Interviewer: A tyrosine on one of the target's helices sits amid the binding site, between a greasy patch and some charged side chains. The target is an ImmA/IrrE family metallo-endopeptidase from Chloroflexota, possibly a single domain of it: MPATLTKDEEKLITALAEQIIDNYDFHEPPVPIEQILKSPPPNLLGAIDISDLSLVFGIGEHHHEYRMAVARLLYREICRQESINGGNMPYSKEAAHLFAAALLIPQKWIARATRWPWVTLINISEKFQVPEYTMAARLAQLGRNVRGMD

The starting design is an 84-residue minibinder: MSFEFEFIKEFLLKTQDNISGQTLKLQFAVFKYTVEEDGYDKKEAQELLELFERIYEKHKKKYDKEVKKFIDSSIKDAKKILKQ

Predicted complex (target, then binder):
Amino acid sequence: MPATLTKDEEKLITALAEQIIDNYDFHEPPVPIEQILKSPPPNLLGAIDISDLSLVFGIGEHHHEYRMAVARLLYREICRQESINGGNMPYSKEAAHLFAAALLIPQKWIARATRWPWVTLINISEKFQVPEYTMAARLAQLGRNVRGMD
Amino acid sequence: MSFEFEFIKEFLLKTQDNISGQTLKLQFAVFKYTVEEDGYDKKEAQELLELFERIYEKHKKKYDKEVKKFIDSSIKDAKKILKQ
């Protein structure tokens, strides 16, 4: 079992992910992580020519796992930048995984998406473009069930 | 086989003739992150690093100094990790 985050750490990490969603004005799944990479927060990764990335994010196997990895990398870079500015964001593999899940599976959007009894793990995972195991873990964390979780 | 590595490999093979420096830097950053922080198959990582190096050597004269500095450093770091 990986090390457990404190509730305060979970709140900080989740709040950061929610702030990013708000700052980029994203409203519905899937979270377009490529737009974050195109215009990243200051001093983070630099601006990226998105033309190549449109090919990547539109096609290819394991796209969902790649998106999760990009989100975890993003968290590590945010933590490095916060350390330079005197910030105090916790870094661990567990924190990076929580950040990636919170960013790509926003709590408010999940609440809305799981209102209907016909929602399945497969359908909601595809809607959010994340791996099924990632979605299942996120739903369990949020205390929600959909068809196909067990 | 790492799903992230398979995705990166497929992307690099599709874009190797014209990939921009910033895009190559991103793929290398994700690769390096995976080698540093996640589980990986050593043989798969070594093969992917070789592919990165071939593509980089083909195009590096076109790339900005910042991109080249990052990739040069990242190749050195990745080789050190994979040698162990």
């Amino acid at each position: 079992m990986p090390a457990t985050l404190t509730k305060d750490e979970e709140k900080l990490i989740t709040a950061l992910a929610e702030q990013i969603i708000d700052n980029y004005d994203f409203h519905e799944p899937p979270v377009p992580i490529e737009q974050i990479l195109k215009s990243p927060p200051p001093n983070l990764l630099g601006a990226i020519d998105i033309s190549d990335l449109s090919l990547v994010f539109g096609i290819g196997e394991h796209h969902h796992e790649y998106r999760m990895a990009v989100a975890r990398l993003l968290y590590r870079e945010i933590c490095r930048q916060e350390s330079i500015n005197g910030g105090n964001m916790p870094y661990s593999k567990e924190a990076a995984h929580l950040f990636a899940a919170a960013l790509l599976i926003p709590q408010k959007w999940i609440a809305r998406a799981t209102r209907w009894p016909w929602v399945t793990l497969i359908n909601i995972s595809e809607k959010f473009q994340v791996p099924e195991y990632t979605m299942a873990a996120r739903l369990a964390q949020l205390g929600r069930n959909v068809r196909g979780m067990d | 086989m790492s799903f992230e590595f398979e995705f990166i490999k497929e992307f690099l093979l599709k874009t190797q003739d014209n990939i921009s420096g910033q895009t190559l830097k991103l793929q290398f950053a994700v690769f390096k992150y995976t080698v540093e922080e996640d589980g990986y198959d050593k043989k798969e990582a070594q093969e992917l690093l070789e592919l990165f190096e071939r593509i980089y050597e083909k195009h590096k004269k076109k790339y900005d100094k910042e991109v080249k500095k990052f990739i040069d450093s990242s190749i050195k770091d990745a080789k050190k990790i994979l040698k162990q």

How do they meet?

Designer: The binder's first two helices lie against that tyrosine, the target's Tyr66, while binder Glu36, Glu37 and Asp38 pair with target Arg76 and Arg72. All the structures and binding effects here are computed predictions, not laboratory measurements.

Interviewer: The first candidate is I8A/Y33H. Binder Ile8 rests on target Tyr66, and binder Tyr33 on target Arg72, Leu73 and Arg76. What happens?

Designer: The modelled interface deteriorates sharply, leaving no reliable pose. Both swaps remove nonpolar surface, which may explain it, but their effects cannot be separated.

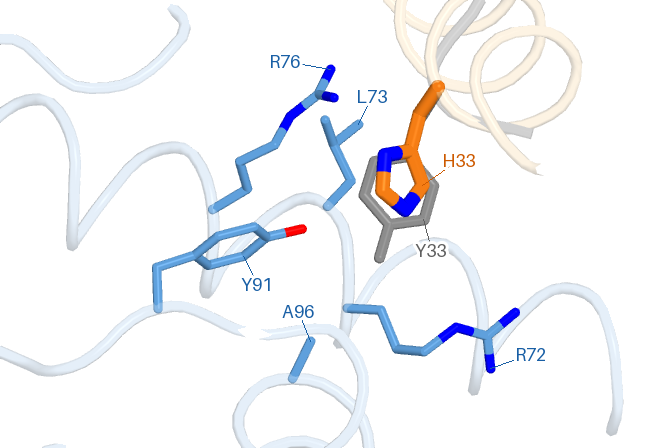
Y33H is overlaid on the earlier pose near target Arg72, Leu73 and Arg76, with the old side chain gray, the new one orange and target residues blue. Here and below, any dashes link polar atoms that lie close in one sampled model; the text counts only contacts that most of the models share.

Interviewer: What about F11Y/L26I? Phe11 contacts the target's Asp52 and Val56, and Leu26 its Leu37 and Ile48.

Designer: Predicted affinity falls steeply. The binder has no dependable placement, so contacts cannot tell us whether the added hydroxyl or the altered branching is responsible.

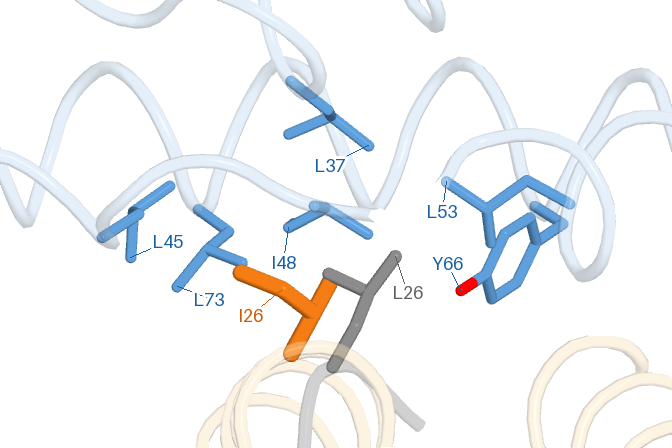
L26I is shown with target Leu37, Ile48 and Leu53.

Interviewer: In F3K/F7K, lysines replace Phe3, which lies against target His62 and Glu65, and Phe7, which meets Val56, His62, His63 and Tyr66.

Designer: That is predicted to weaken binding. Lys3 keeps its neighbours and forms a salt bridge with Glu65. Lys7 hydrogen-bonds to the Val56 backbone but loses His62, and binder Gln27 stops packing against Tyr66. Possibly a flexible chain fills the space among those target rings less well than phenylalanine.

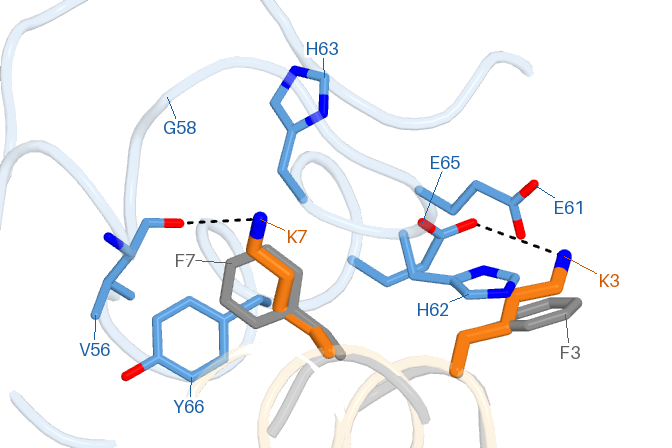
F3K and F7K appear with target Val56, His62, His63, Glu65 and Tyr66.

Interviewer: And Q22L/Q27F? Gln22 touches target Ile48, while Gln27 lies against Tyr66 and hydrogen-bonds to it.

Designer: The binder is far less likely to bind, by the model, and no trustworthy pose emerges. Phenylalanine cannot supply Gln27's hydrogen bond, a plausible cost, though the swap at 22 may also contribute.

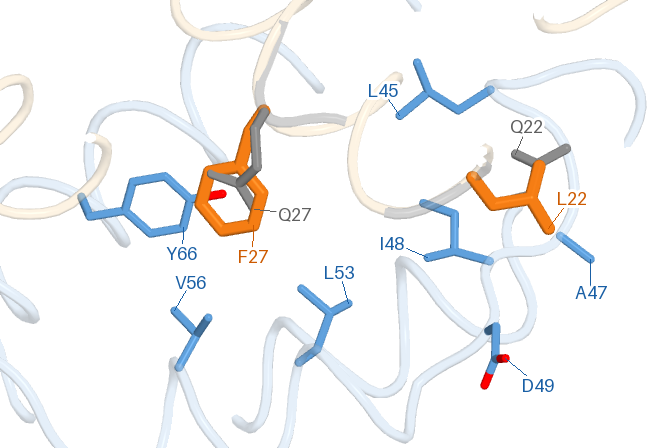
Q22L and Q27F are superimposed on the earlier pose near target Ile48 and Tyr66.

Interviewer: L26I/Y33W changes the leucine against target Leu37 and Ile48, and the tyrosine against Arg72, Leu73 and Arg76.

Designer: The pair is predicted to be strongly deleterious, with the binder's position left uncertain. Tryptophan may be too bulky, but L26I also features in an earlier large loss, so the cause stays open.

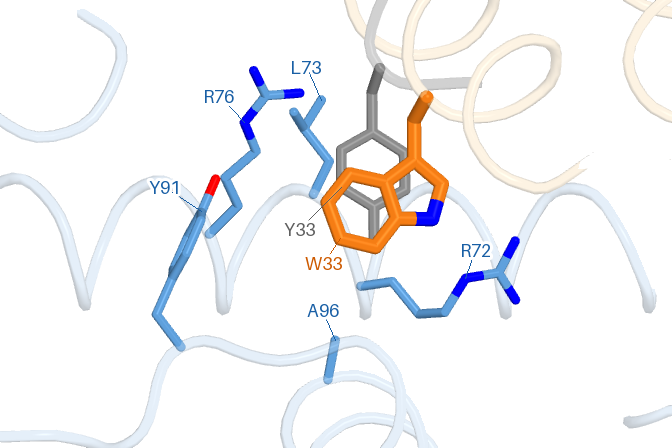
Y33W is shown beside target Arg72, Leu73 and Arg76.

Interviewer: What does Y33F do alone, at that same spot by Leu73 and the arginines?

Designer: The modelled interface improves, making this the current lead. Phe33 keeps the same partners. Elsewhere, binder Glu6 gains a hydrogen bond to His62, and binder Glu4 loses its salt bridge to Arg72. Leucine and the carbon stems of arginines offer a nonpolar surface, which probably suits a ring without a hydroxyl.

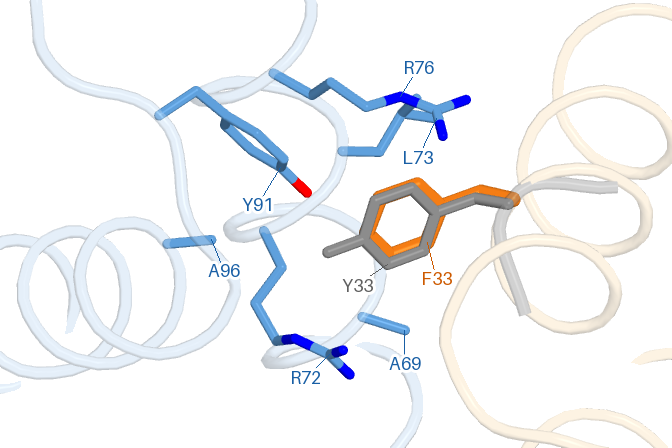
Y33F is drawn with target Ala69, Arg72, Leu73 and Arg76.

Interviewer: F33M puts methionine in place of that ring on Arg72, Leu73 and Arg76.

Designer: It is predicted to be neutral, so Phe33 stays. Met33 holds those contacts and reaches target Ala69, with some rearrangement among other residues. Nonpolar character seems to matter more here than aromaticity.

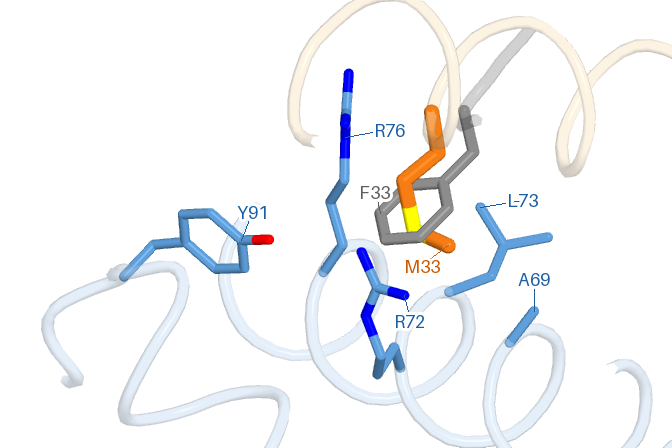
F33M appears among target Ala69, Arg72, Leu73 and Arg76.

Interviewer: How about F3K/E6S? Phe3 still sits against target His62 and Glu65, and Glu6 touches and hydrogen-bonds to His62.

Designer: Predicted affinity rises, and both swaps enter the current lead. Lys3 keeps the packing and adds a salt bridge to Glu65, while Ser6 only grazes His62. Adding a positive charge and removing a negative one near the target's glutamates may help, though neither swap is isolated. It also suggests that Lys7 is the liability in F3K/F7K.

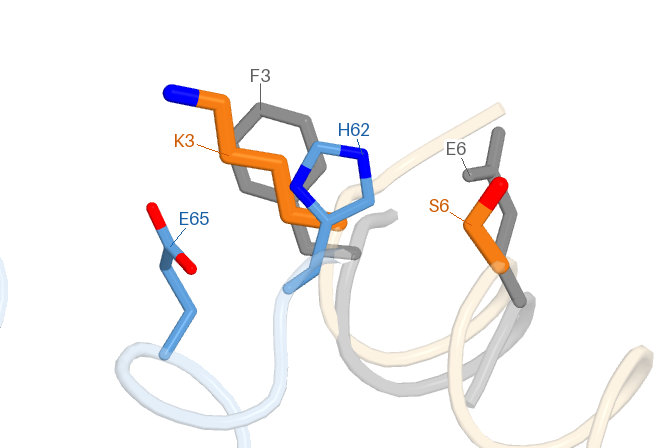
F3K and E6S are shown with target His62 and Glu65.

Interviewer: F33Y restores the hydroxyl to the ring lying on Arg72, Leu73 and Arg76.

Designer: The reversal is predicted to weaken binding, so Phe33 remains. Tyr33 has the same neighbours, and binder Glu4 regains its salt bridge to Arg72. The contacts alone don't explain the drop, but it fits a cost for placing a hydroxyl against this surface.

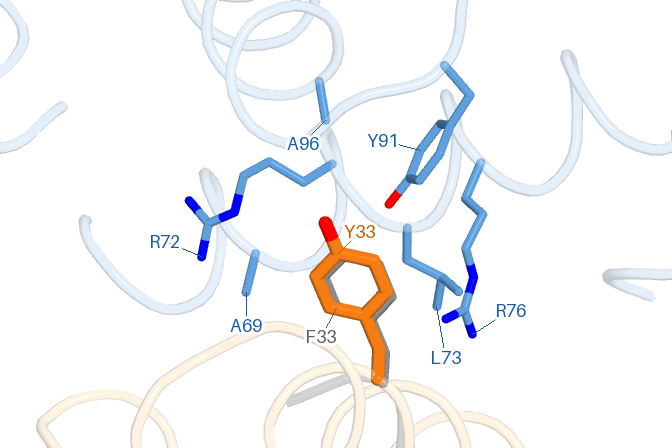
F33Y is drawn beside target Arg72, Leu73 and Arg76.

Interviewer: And K14R, where the lysine just brushes target Ile59?

Designer: Predicted affinity holds steady, and Lys14 is kept. Arginine makes equally faint contact, so this edge position probably asks little of either.

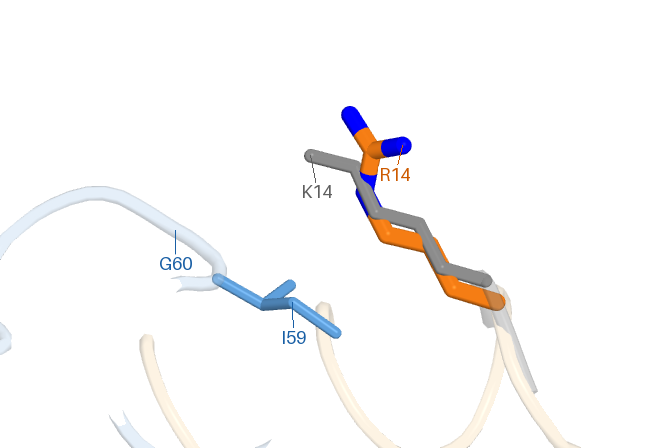
K14R appears near target Ile59 and Gly60.

Interviewer: Now F7Y/T23V. In the current lead, Phe7 meets target Val56, Ile59, His62, His63 and Tyr66, while Thr23 only skims Asp52 and Leu53.

Designer: Together they are predicted to strengthen binding, and both are carried forward. Tyr7 stays against the histidines and Tyr66 and hydrogen-bonds to the Val56 backbone, while Val23 settles against Val56. Lysine at 7 makes that bond too, in a candidate that loses ground, so keeping the ring may matter. Valine offers a methyl in place of threonine's hydroxyl, which should suit a greasy partner. Either swap could carry the gain.

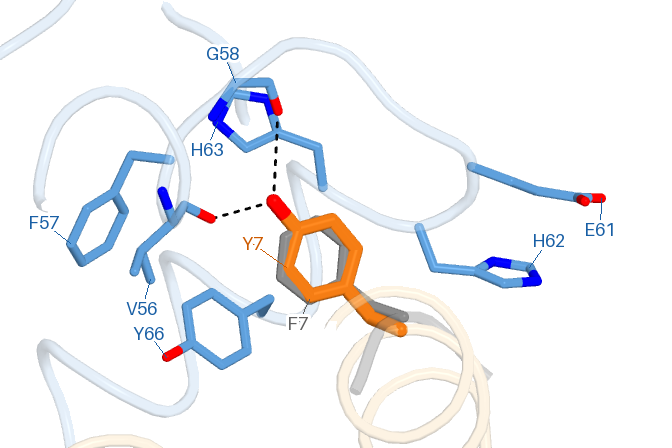
F7Y is shown with target Val56, His62, His63 and Tyr66.

Interviewer: What comes of K25R? Lys25 now has only a glancing contact with target Leu45.

Designer: The modelled interface is about as good as before, and the lysine stays. Arg25 hydrogen-bonds to the Leu45 backbone, but an exposed bond competes with water and may add little.

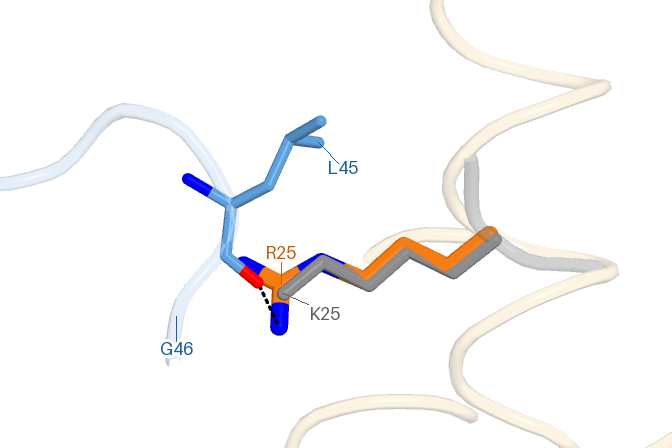
K25R is drawn with target Leu45 and Gly46.

Interviewer: F5M/K25R combines that swap by Leu45 with one at Phe5, which has no lasting target contact.

Designer: The combination is predicted to be neutral and is not kept. Met5 makes no steady contact either, and Arg25 now merely brushes Leu45, suggesting its hydrogen bond is easily lost.

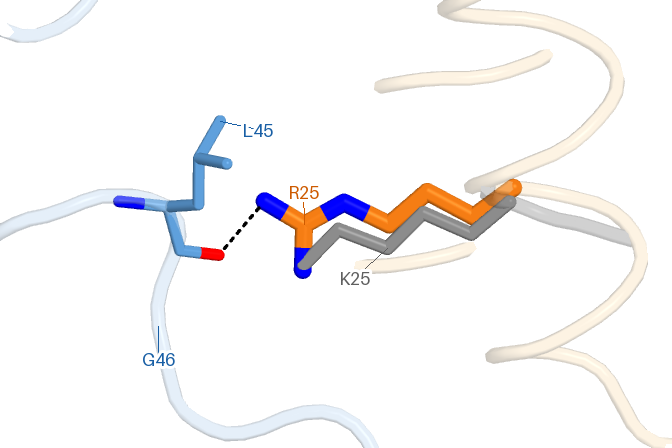
K25R appears beside target Leu45 and Gly46.

Interviewer: What about L26I alone? In the current lead, Leu26 rests on target Leu37.

Designer: Predicted affinity falls, so leucine stays. Ile26 contacts Ile48 and Leu53 in place of Leu37. Branching nearer the backbone probably changes its fit, and isoleucine is less comfortable in a helix. This swap may account for part of the larger losses in the pairs containing it.

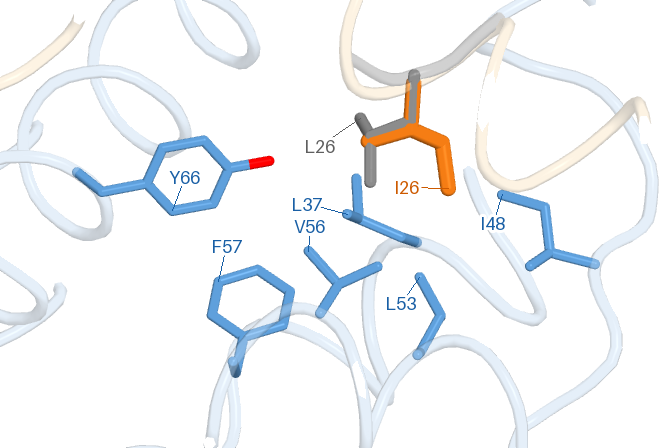
L26I is shown among target Leu37, Ile48 and Leu53.

Interviewer: E44D shortens a glutamate on the binder's third helix that has no stable contact with the target.

Designer: By the model, the binder is about as likely to bind, and Glu44 remains. Aspartate keeps the charge and is likewise clear of the interface.

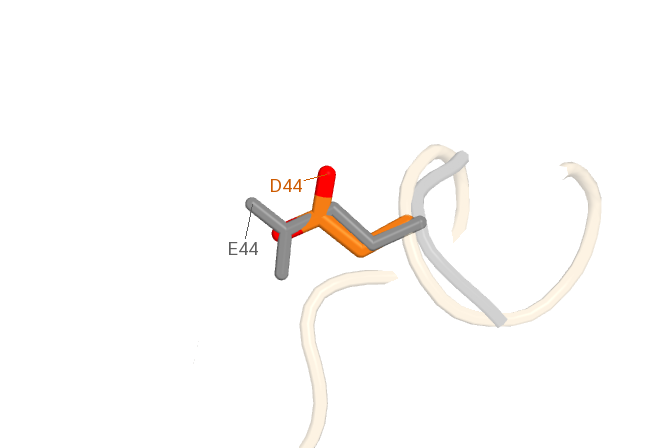
E44D is shown with no target residue close enough to draw.

Interviewer: And E10D, where Glu10 barely reaches target Glu61?

Designer: Predicted affinity is essentially unchanged, so Glu10 stays. Asp10 has no steady contact, and a faint touch between like charges is presumably little to lose.

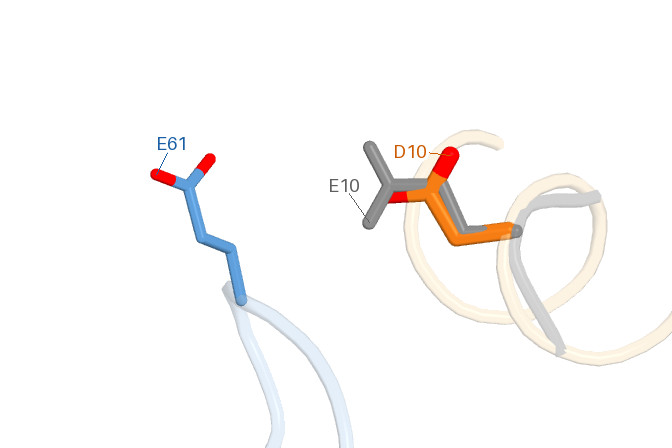
E10D appears near target Glu61.

Interviewer: Which design is best overall?

Designer: The one carrying F3K/E6S/F7Y/T23V/Y33F. Its modelled interface is confident and greatly improved over the start: MSKEFSYIKEFLLKTQDNISGQVLKLQFAVFKFTVEEDGYDKKEAQELLELFERIYEKHKKKYDKEVKKFIDSSIKDAKKILKQ

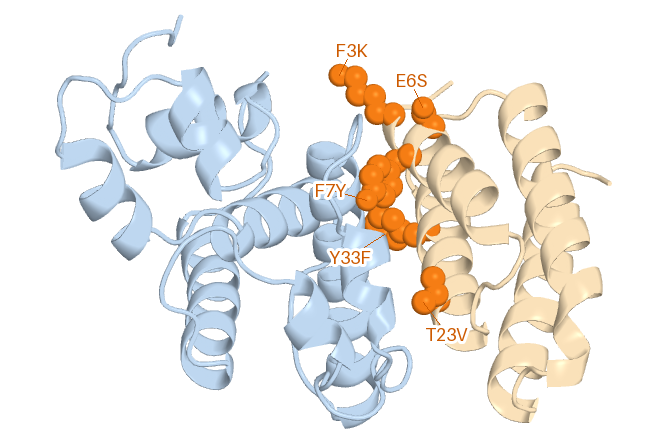
The final complex shows the target in pale blue, the binder in pale orange and the side chains changed from the start as orange spheres.

Interviewer: So what does this target want from a binder?

Designer: The predictions favor surrounding target Tyr66 with an aromatic ring at binder position 7, nonpolar Ile8 and Val30, and a hydrogen-bonding Gln27. Binder Phe11 and Val23 cover target Val56, and position 26 prefers leucine against Leu37. Position 33 wants phenylalanine or methionine against Leu73 and the arginine stems. Around that core, charges complement each other: binder Lys3 faces Glu65, and binder Glu36, Glu37 and Asp38 face Arg76 and Arg72, though those acids are never varied.

The predictions argue against isoleucine at 26 and tyrosine at 33. Lysine at 7, alanine at 8, tyrosine at 11, leucine at 22, phenylalanine at 27, and histidine or tryptophan at 33 also call for caution, although each appears only alongside another swap. Conservative changes at 5, 10, 14, 25 and 44 are expected to do little.